Student: What is the target, and where does the binder sit on it?

Tutor: It is a 2'-5' RNA ligase from Chloroflexota. A 63-residue minibinder lays two helices across a largely hydrophobic site made of strands, a loop and a neighbouring helical stretch. All structures and outcomes here are computed rather than measured, with each mutation judged by how a structure predictor rates the interface.

Student: The target sequence is: MEIQTTLLIIAPPEVQAFAAPLRQRYAPDSYMQGPAHLTLLYPFVPPNEIPAALIQLNSLCSKVAPFKLTFDQYGRFESTQFLAPFNPEPVLSLHRLLLSVFPDYLPYGGLHGAEIIPHLTLAHDDTQKAAKDIVLPPTPSFSFIVDQIYLYLGPAEGNIPWIPVAIIPLGGEV

The starting binder, our first lead, is: MSEEKSKEEKRREQMIEFVKDFAKLFLDAFLESIKSGESLGFVLPKLTVYITEILRVINFFFN

Backbone model:
Amino acid sequence: MEIQTTLLIIAPPEVQAFAAPLRQRYAPDSYMQGPAHLTLLYPFVPPNEIPAALIQLNSLCSKVAPFKLTFDQYGRFESTQFLAPFNPEPVLSLHRLLLSVFPDYLPYGGLHGAEIIPHLTLAHDDTQKAAKDIVLPPTPSFSFIVDQIYLYLGPAEGNIPWIPVAIIPLGGEV
Amino acid sequence: MSEEKSKEEKRREQMIEFVKDFAKLFLDAFLESIKSGESLGFVLPKLTVYITEILRVINFFFN
Repeated sequence: MEIQTTLLIIAPPEVQAFAAPLRQRYAPDSYMQGPAHLTLLYPFVPPNEIPAALIQLNSLCSKVAPFKLTFDQYGRFESTQFLAPFNPEPVLSLHRLLLSVFPDYLPYGGLHGAEIIPHLTLAHDDTQKAAKDIVLPPTPSFSFIVDQIYLYLGPAEGNIPWIPVAIIPLGGEV
Repeated sequence: MSEEKSKEEKRREQMIEFVKDFAKLFLDAFLESIKSGESLGFVLPKLTVYITEILRVINFFFN
């Protein structure tokens, strides 16, 4: 099987508590695979390159200041509904920085260009015919400090949990 | 009916196959380092890291 890695921001407990019942019902495969998250890079390095990548990531991220992230909007793609940040720019800046060091890891192999739309998925149409038409709760406002990112390991296809491999602290100069 | 695997049994088989394929990736990378002539002092630390990562995956799935 193809084995992949990804770099994620993991949402704090209050966001997990909000997202979990929605994800369990409307994105059950994603819920089984791991916690609610915002994807920075997918795919990332092959598994045998993890040790070298962690050295580069720790060096790079030590120069990135922790930043505030506020999920206060809903958004949608054709088959998904998600939480979106009020100010996506710190996430976009981190994403661009990661791509500058790891230029081979364009989002989804470059199918959508190099830019991402920062989001935390709540529902996916793969599990429900009308996932795009579900009624979400009143729009929340969650603010938290992103002071670390996560490396996860898992299969490209299948329904097994993705494995947290590493935590990479942010801690650079403001 | 009796010939179909349960969803849970299929997941366990995927976990076992994952561990096998994950370990193979590290073994192949290790053997390539030896074949390329890298010094033992450089190659042996890589092996320790690879074994640690394989054991982490096994513990996560089966413990």

Binder V57, on helix 2, touches target I163. What does V57→F do?

Tutor: The mutant scores far below the start and has no reliable pose. A phenyl ring is probably too bulky for the space valine fills.

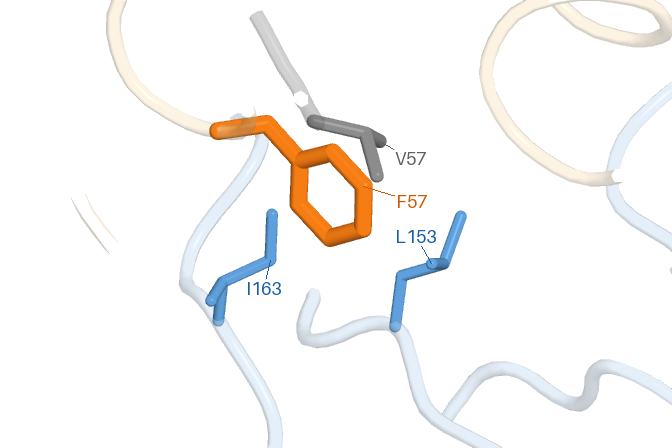
V57→F beside target L153 and I163, with the old side chain gray, the new one orange and target residues blue. The close-ups each come from a single predicted structure, whose polar contacts are dashed; the text goes by what most predictions agree on, which may be fewer bonds.

Student: On helix 1, E17 lies against target M1. How does E17→I fare?

Tutor: The modelled interaction gets much weaker, and the binder's placement becomes uncertain. Isoleucine branches close to the backbone, which may suit this helical position poorly, but the contacts don't settle the cause.

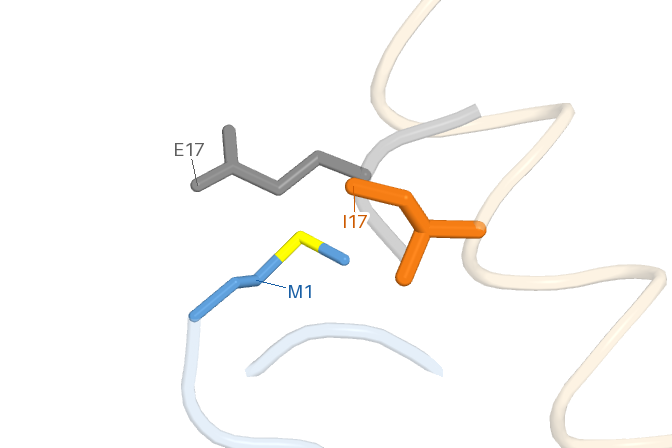
E17→I next to target M1.

Student: F61, near the end of helix 2, meets target I160 and I163. What about F61→L?

Tutor: It is predicted to be severely damaging, leaving no trustworthy pose. In this design, the ring's reach across those isoleucines may be needed to hold the helix end down.

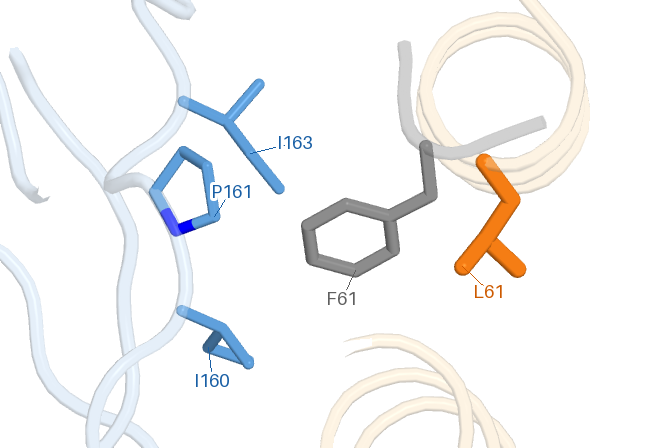
F61→L laid onto the earlier design's pose, with target I160, P161 and I163.

Student: F18, on helix 1, sits among target M1, I3, L153, G154, P155, I160 and I163. What happens with F18→D?

Tutor: The modelled interface deteriorates sharply, and no dependable arrangement emerges. Burying a charge in that nonpolar pocket is likely costly, because aspartate must shed its surrounding water.

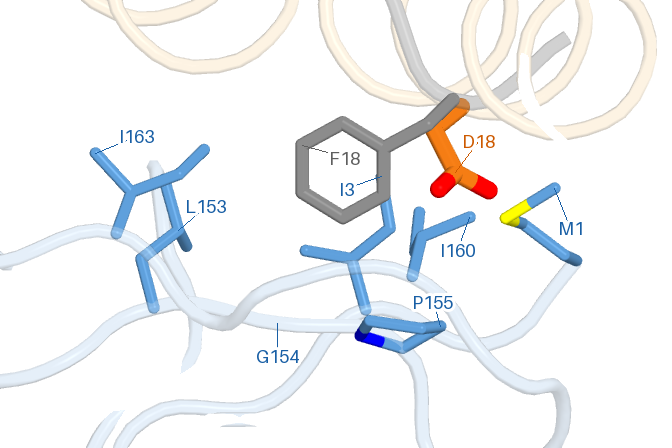
F18→D overlaid on the earlier pose, among target I3, L153, P155 and I163.

Student: And F18→N, a neutral residue in the same pocket?

Tutor: That also scores far below the start, with no clear placement. Charge therefore cannot be the whole explanation; losing the large hydrophobic ring probably matters too.

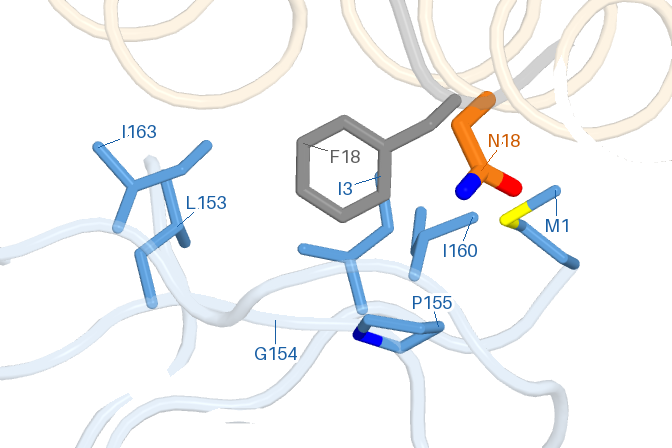
F18→N overlaid on the earlier pose, among target I3, L153, P155 and I163.

Student: D21, on helix 1, touches target M1 and hydrogen-bonds to its backbone, while binder V57 meets target I163. What if D21→E and V57→A come together?

Tutor: The modelled interaction weakens greatly, and the pose is unresolved. The longer acid might misplace the hydrogen bond, or alanine might leave a gap, but neither mutation can be singled out.

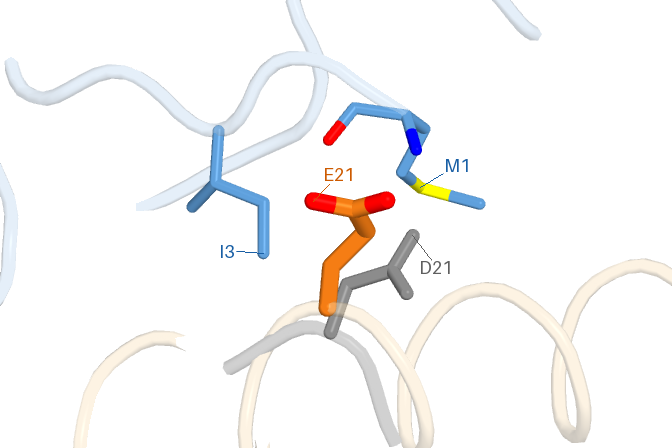
D21→E set onto the earlier pose, near target M1 and I3.

Student: Suppose D21→M, at that contact with target M1, is paired with L25→W, where leucine rests on target I3 and P47?

Tutor: The pair is predicted to be highly damaging, with no credible docking. Methionine's side chain cannot replace aspartate's hydrogen bond, and tryptophan may crowd its neighbours. Either could be responsible.

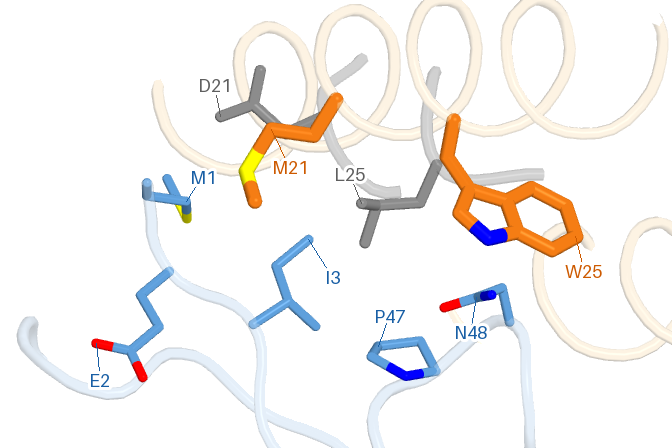
L25→W and D21→M set onto the earlier pose, with target M1, I3, P47 and N48.

Student: Back in the pocket around target L153 and P155, how does F18→W do?

Tutor: It scores far below the start, again without a settled pose. Being aromatic is apparently not enough, and the larger double ring probably doesn't fit.

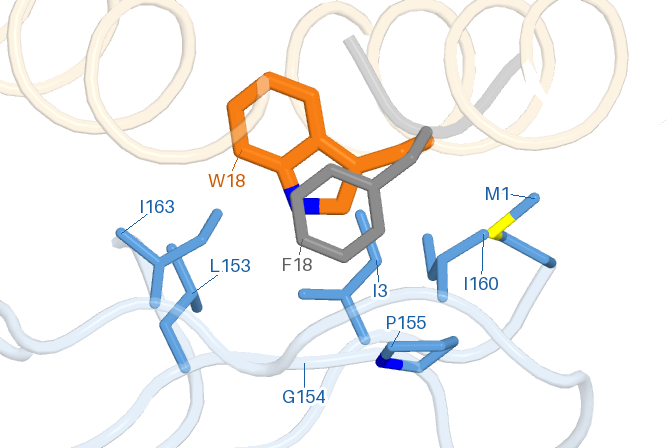
F18→W placed on the earlier pose, among target L153, P155, I160 and I163.

Student: What does L25→E do to the helix 1 leucine that touches target I3 and P47?

Tutor: It is predicted to be tolerated, scoring about level with the start, which remains the current lead. Glutamate keeps the contact with target P47 and loses I3, suggesting a position at the rim, where a charge can reach water.

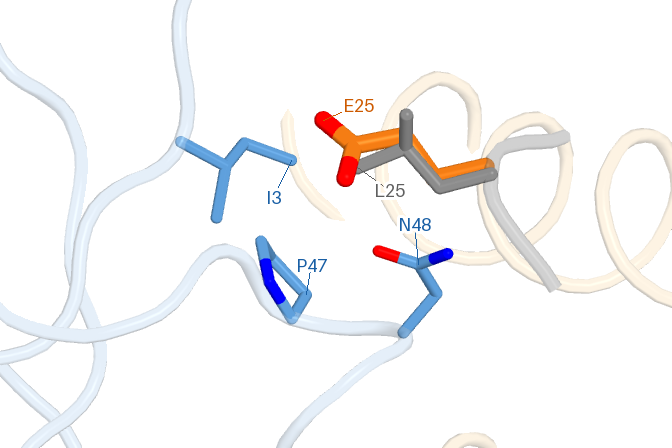
L25→E near target I3, P47 and N48.

Student: A turn away, binder F22 contacts target I3, P47 and L153. What follows from F22→L?

Tutor: The modelled interaction gets much stronger, and this mutant becomes the current lead. Leucine still meets target I3 and P47. Binder L25 and Y50 now reach target N48, with Y50 hydrogen-bonding to its backbone, while binder F60 leaves target W162. The smaller side chain may let both helices settle more closely against the site.

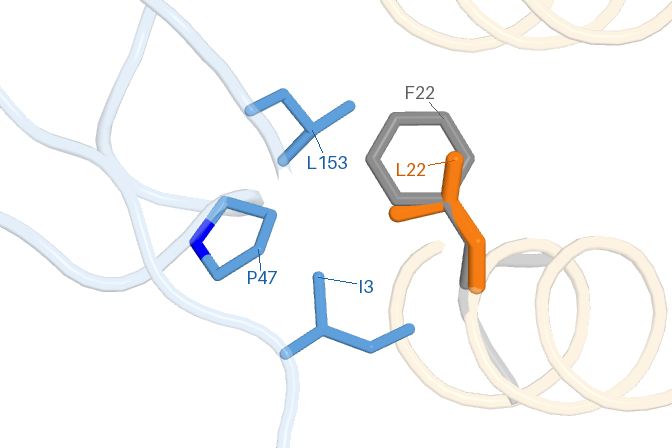
F22→L with target I3, P47 and L153.

Student: With L22 in place, what about F18→V, replacing the ring that lies between target I3, P155 and I163?

Tutor: This scores far below the current lead and cannot be placed reliably. Valine is hydrophobic but presumably too short. Taken together, the replacements suggest that this pocket selects for phenylalanine's size and shape.

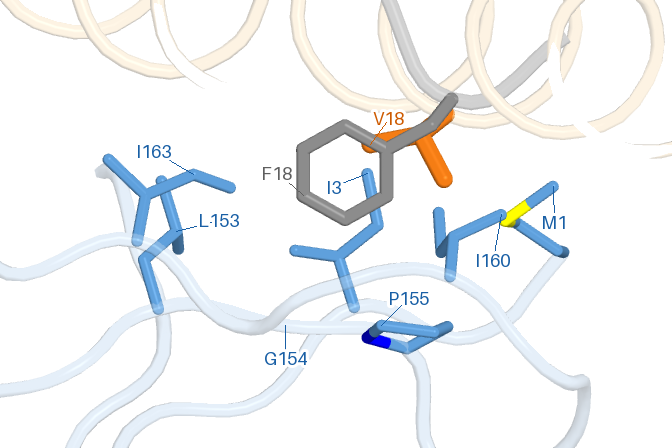
F18→V placed on the earlier pose, among target I3, L153, P155 and I163.

Student: In the current lead, R11 on helix 1 touches target I160 and hydrogen-bonds to the backbone of target N159. What does R11→Q change?

Tutor: The score hardly moves, so R11 stays. Glutamine makes both contacts, although binder R56 loses touch with target V165. A hydrogen-bond donor seems sufficient here, even without a charge.

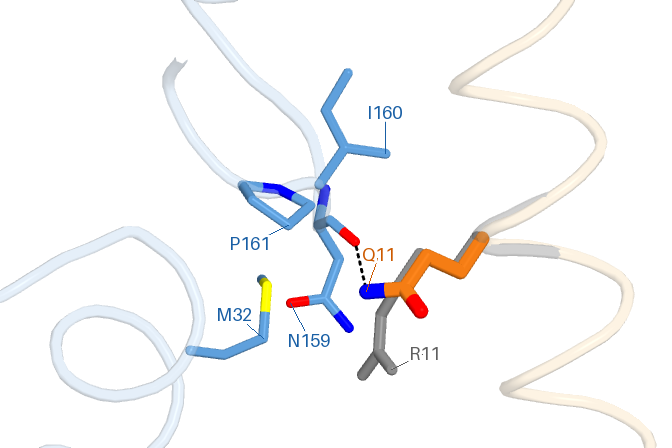
R11→Q with target M32, N159, I160 and P161.

Student: Binder M15 lies on I160 and P161 of the same target loop. How about M15→K?

Tutor: The modelled interaction is about as strong as before, and the mutation is not carried forward. Lysine retains target I160 but not P161. Its hydrocarbon stem can probably stand in for methionine while the charged tip stays exposed.

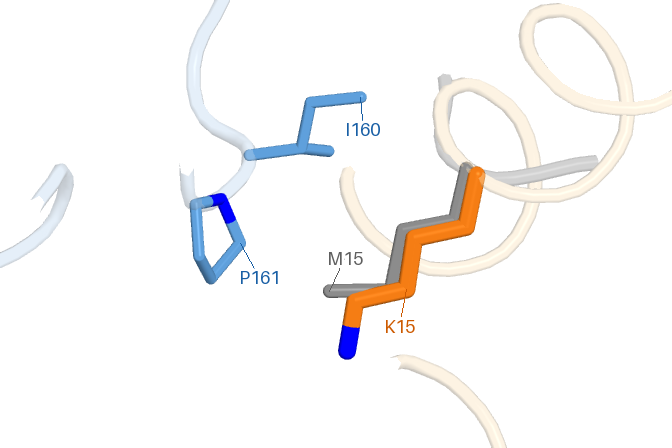
M15→K beside target I160 and P161.

Student: Binder L25 now touches target P47 and N48, and E53 on helix 2 touches target V165. What comes of L25→I with E53→F?

Tutor: The modelled interface improves, and both mutations enter the current lead. F53 keeps target V165 and adds I50 and L54. Binder I25 meets target I3 and N48, while binder F26 loses N48. A ring bridging the target's helix and strand is a plausible cause, though neither mutation is examined alone.

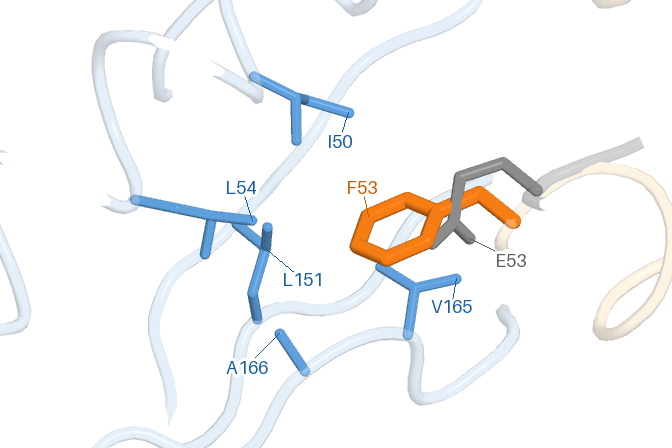
E53→F among target I50, L54, L151, V165 and A166.

Student: P45, on helix 2, has no consistent contact with the target. What is the effect of P45→Y?

Tutor: It is predicted to be advantageous and joins the current lead. Tyrosine lies against target P51 and I55 and hydrogen-bonds to the backbone of P51. The gain likely comes from extending the interface, and removing proline may also steady the helix.

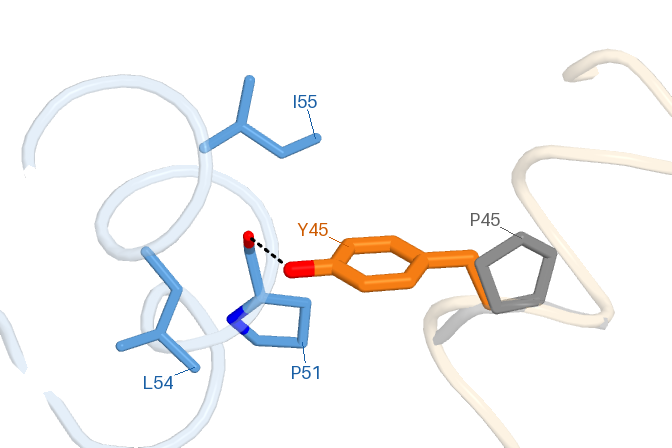
P45→Y with target P51, L54 and I55.

Student: Binder E17 still rests on target M1. What about E17→M?

Tutor: It scores about the same as the current lead, which keeps E17. Methionine also touches target M1, so the charge seems dispensable. An unbranched chain may fit better than isoleucine, but E17→I belongs to a different background, which limits the comparison.

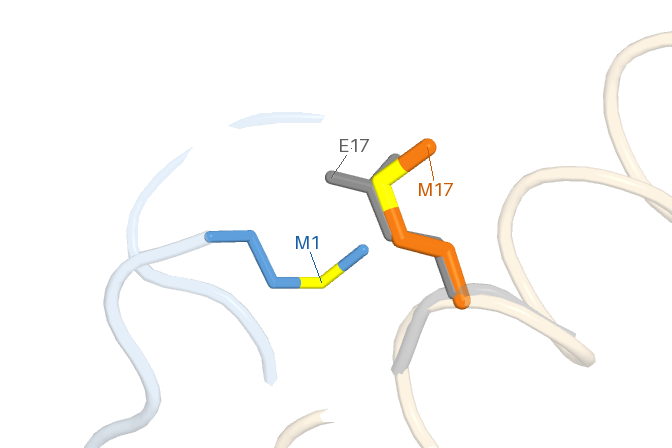
E17→M next to target M1.

Student: Binder F53 contacts target I50, L54 and V165, and binder F61 contacts target I160, P161 and I163. How do F53→I and F61→L fare together?

Tutor: They are predicted to be tolerated, with little change, and the current lead stands. I53 keeps target I50 and V165 but loses L54, while L61 retains the ring's partners. Binder Q14 and R56 lose their hydrogen bonds to the backbone of target N159 and V165, respectively, and binder M15 leaves target P161. Since F61→L alone is severely damaging in the starting design, the improved interface may now cushion it, although F53→I could also play a part.

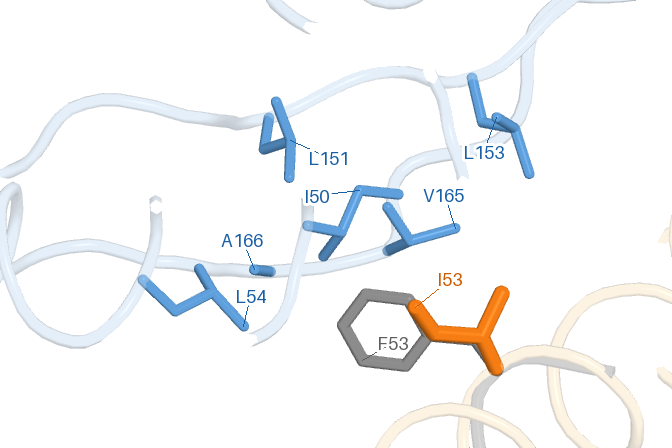
F53→I among target I50, L54, L151, L153 and V165.

Student: Which design ranks highest overall?

Tutor: The one carrying F22→L, L25→I, P45→Y and E53→F, which scores far above the start and has a confidently predicted interface. Its sequence is: MSEEKSKEEKRREQMIEFVKDLAKIFLDAFLESIKSGESLGFVLYKLTVYITFILRVINFFFN

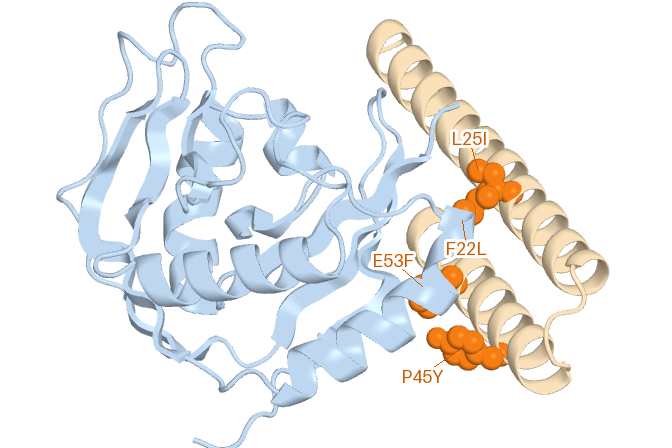
The whole final complex, with the target pale blue, the binder pale orange and side chains that differ from the start as orange spheres.

Student: So what does this target want from a binder?

Tutor: The predictions favor a closely fitted hydrophobic core. Its centre is binder F18, in the pocket lined by target I3, L153, P155 and I163, where smaller, polar and larger replacements all score far lower. Beside it, leucine is preferred to phenylalanine at binder position 22. Binder V57, F60 and F61 cover the target's stretch from I160 to P164, with leucine at 61 tolerated only in an improved design alongside F53→I.

Toward the target's helix, they favor tyrosine at binder position 45 and a hydrophobic residue at 53, the latter seen only together with I25. Around the core, binder R11, Q14, D21, Y45, Y50 and R56 hydrogen-bond to the target's backbone, though not every such bond appears essential. Binder positions 11, 15, 17 and 25 each accept some change in charge. The predictions argue against replacing F18, adding bulk at 57 and, at least in the starting design, putting isoleucine at 17. Changing D21 also calls for caution, although it is only ever altered alongside another residue.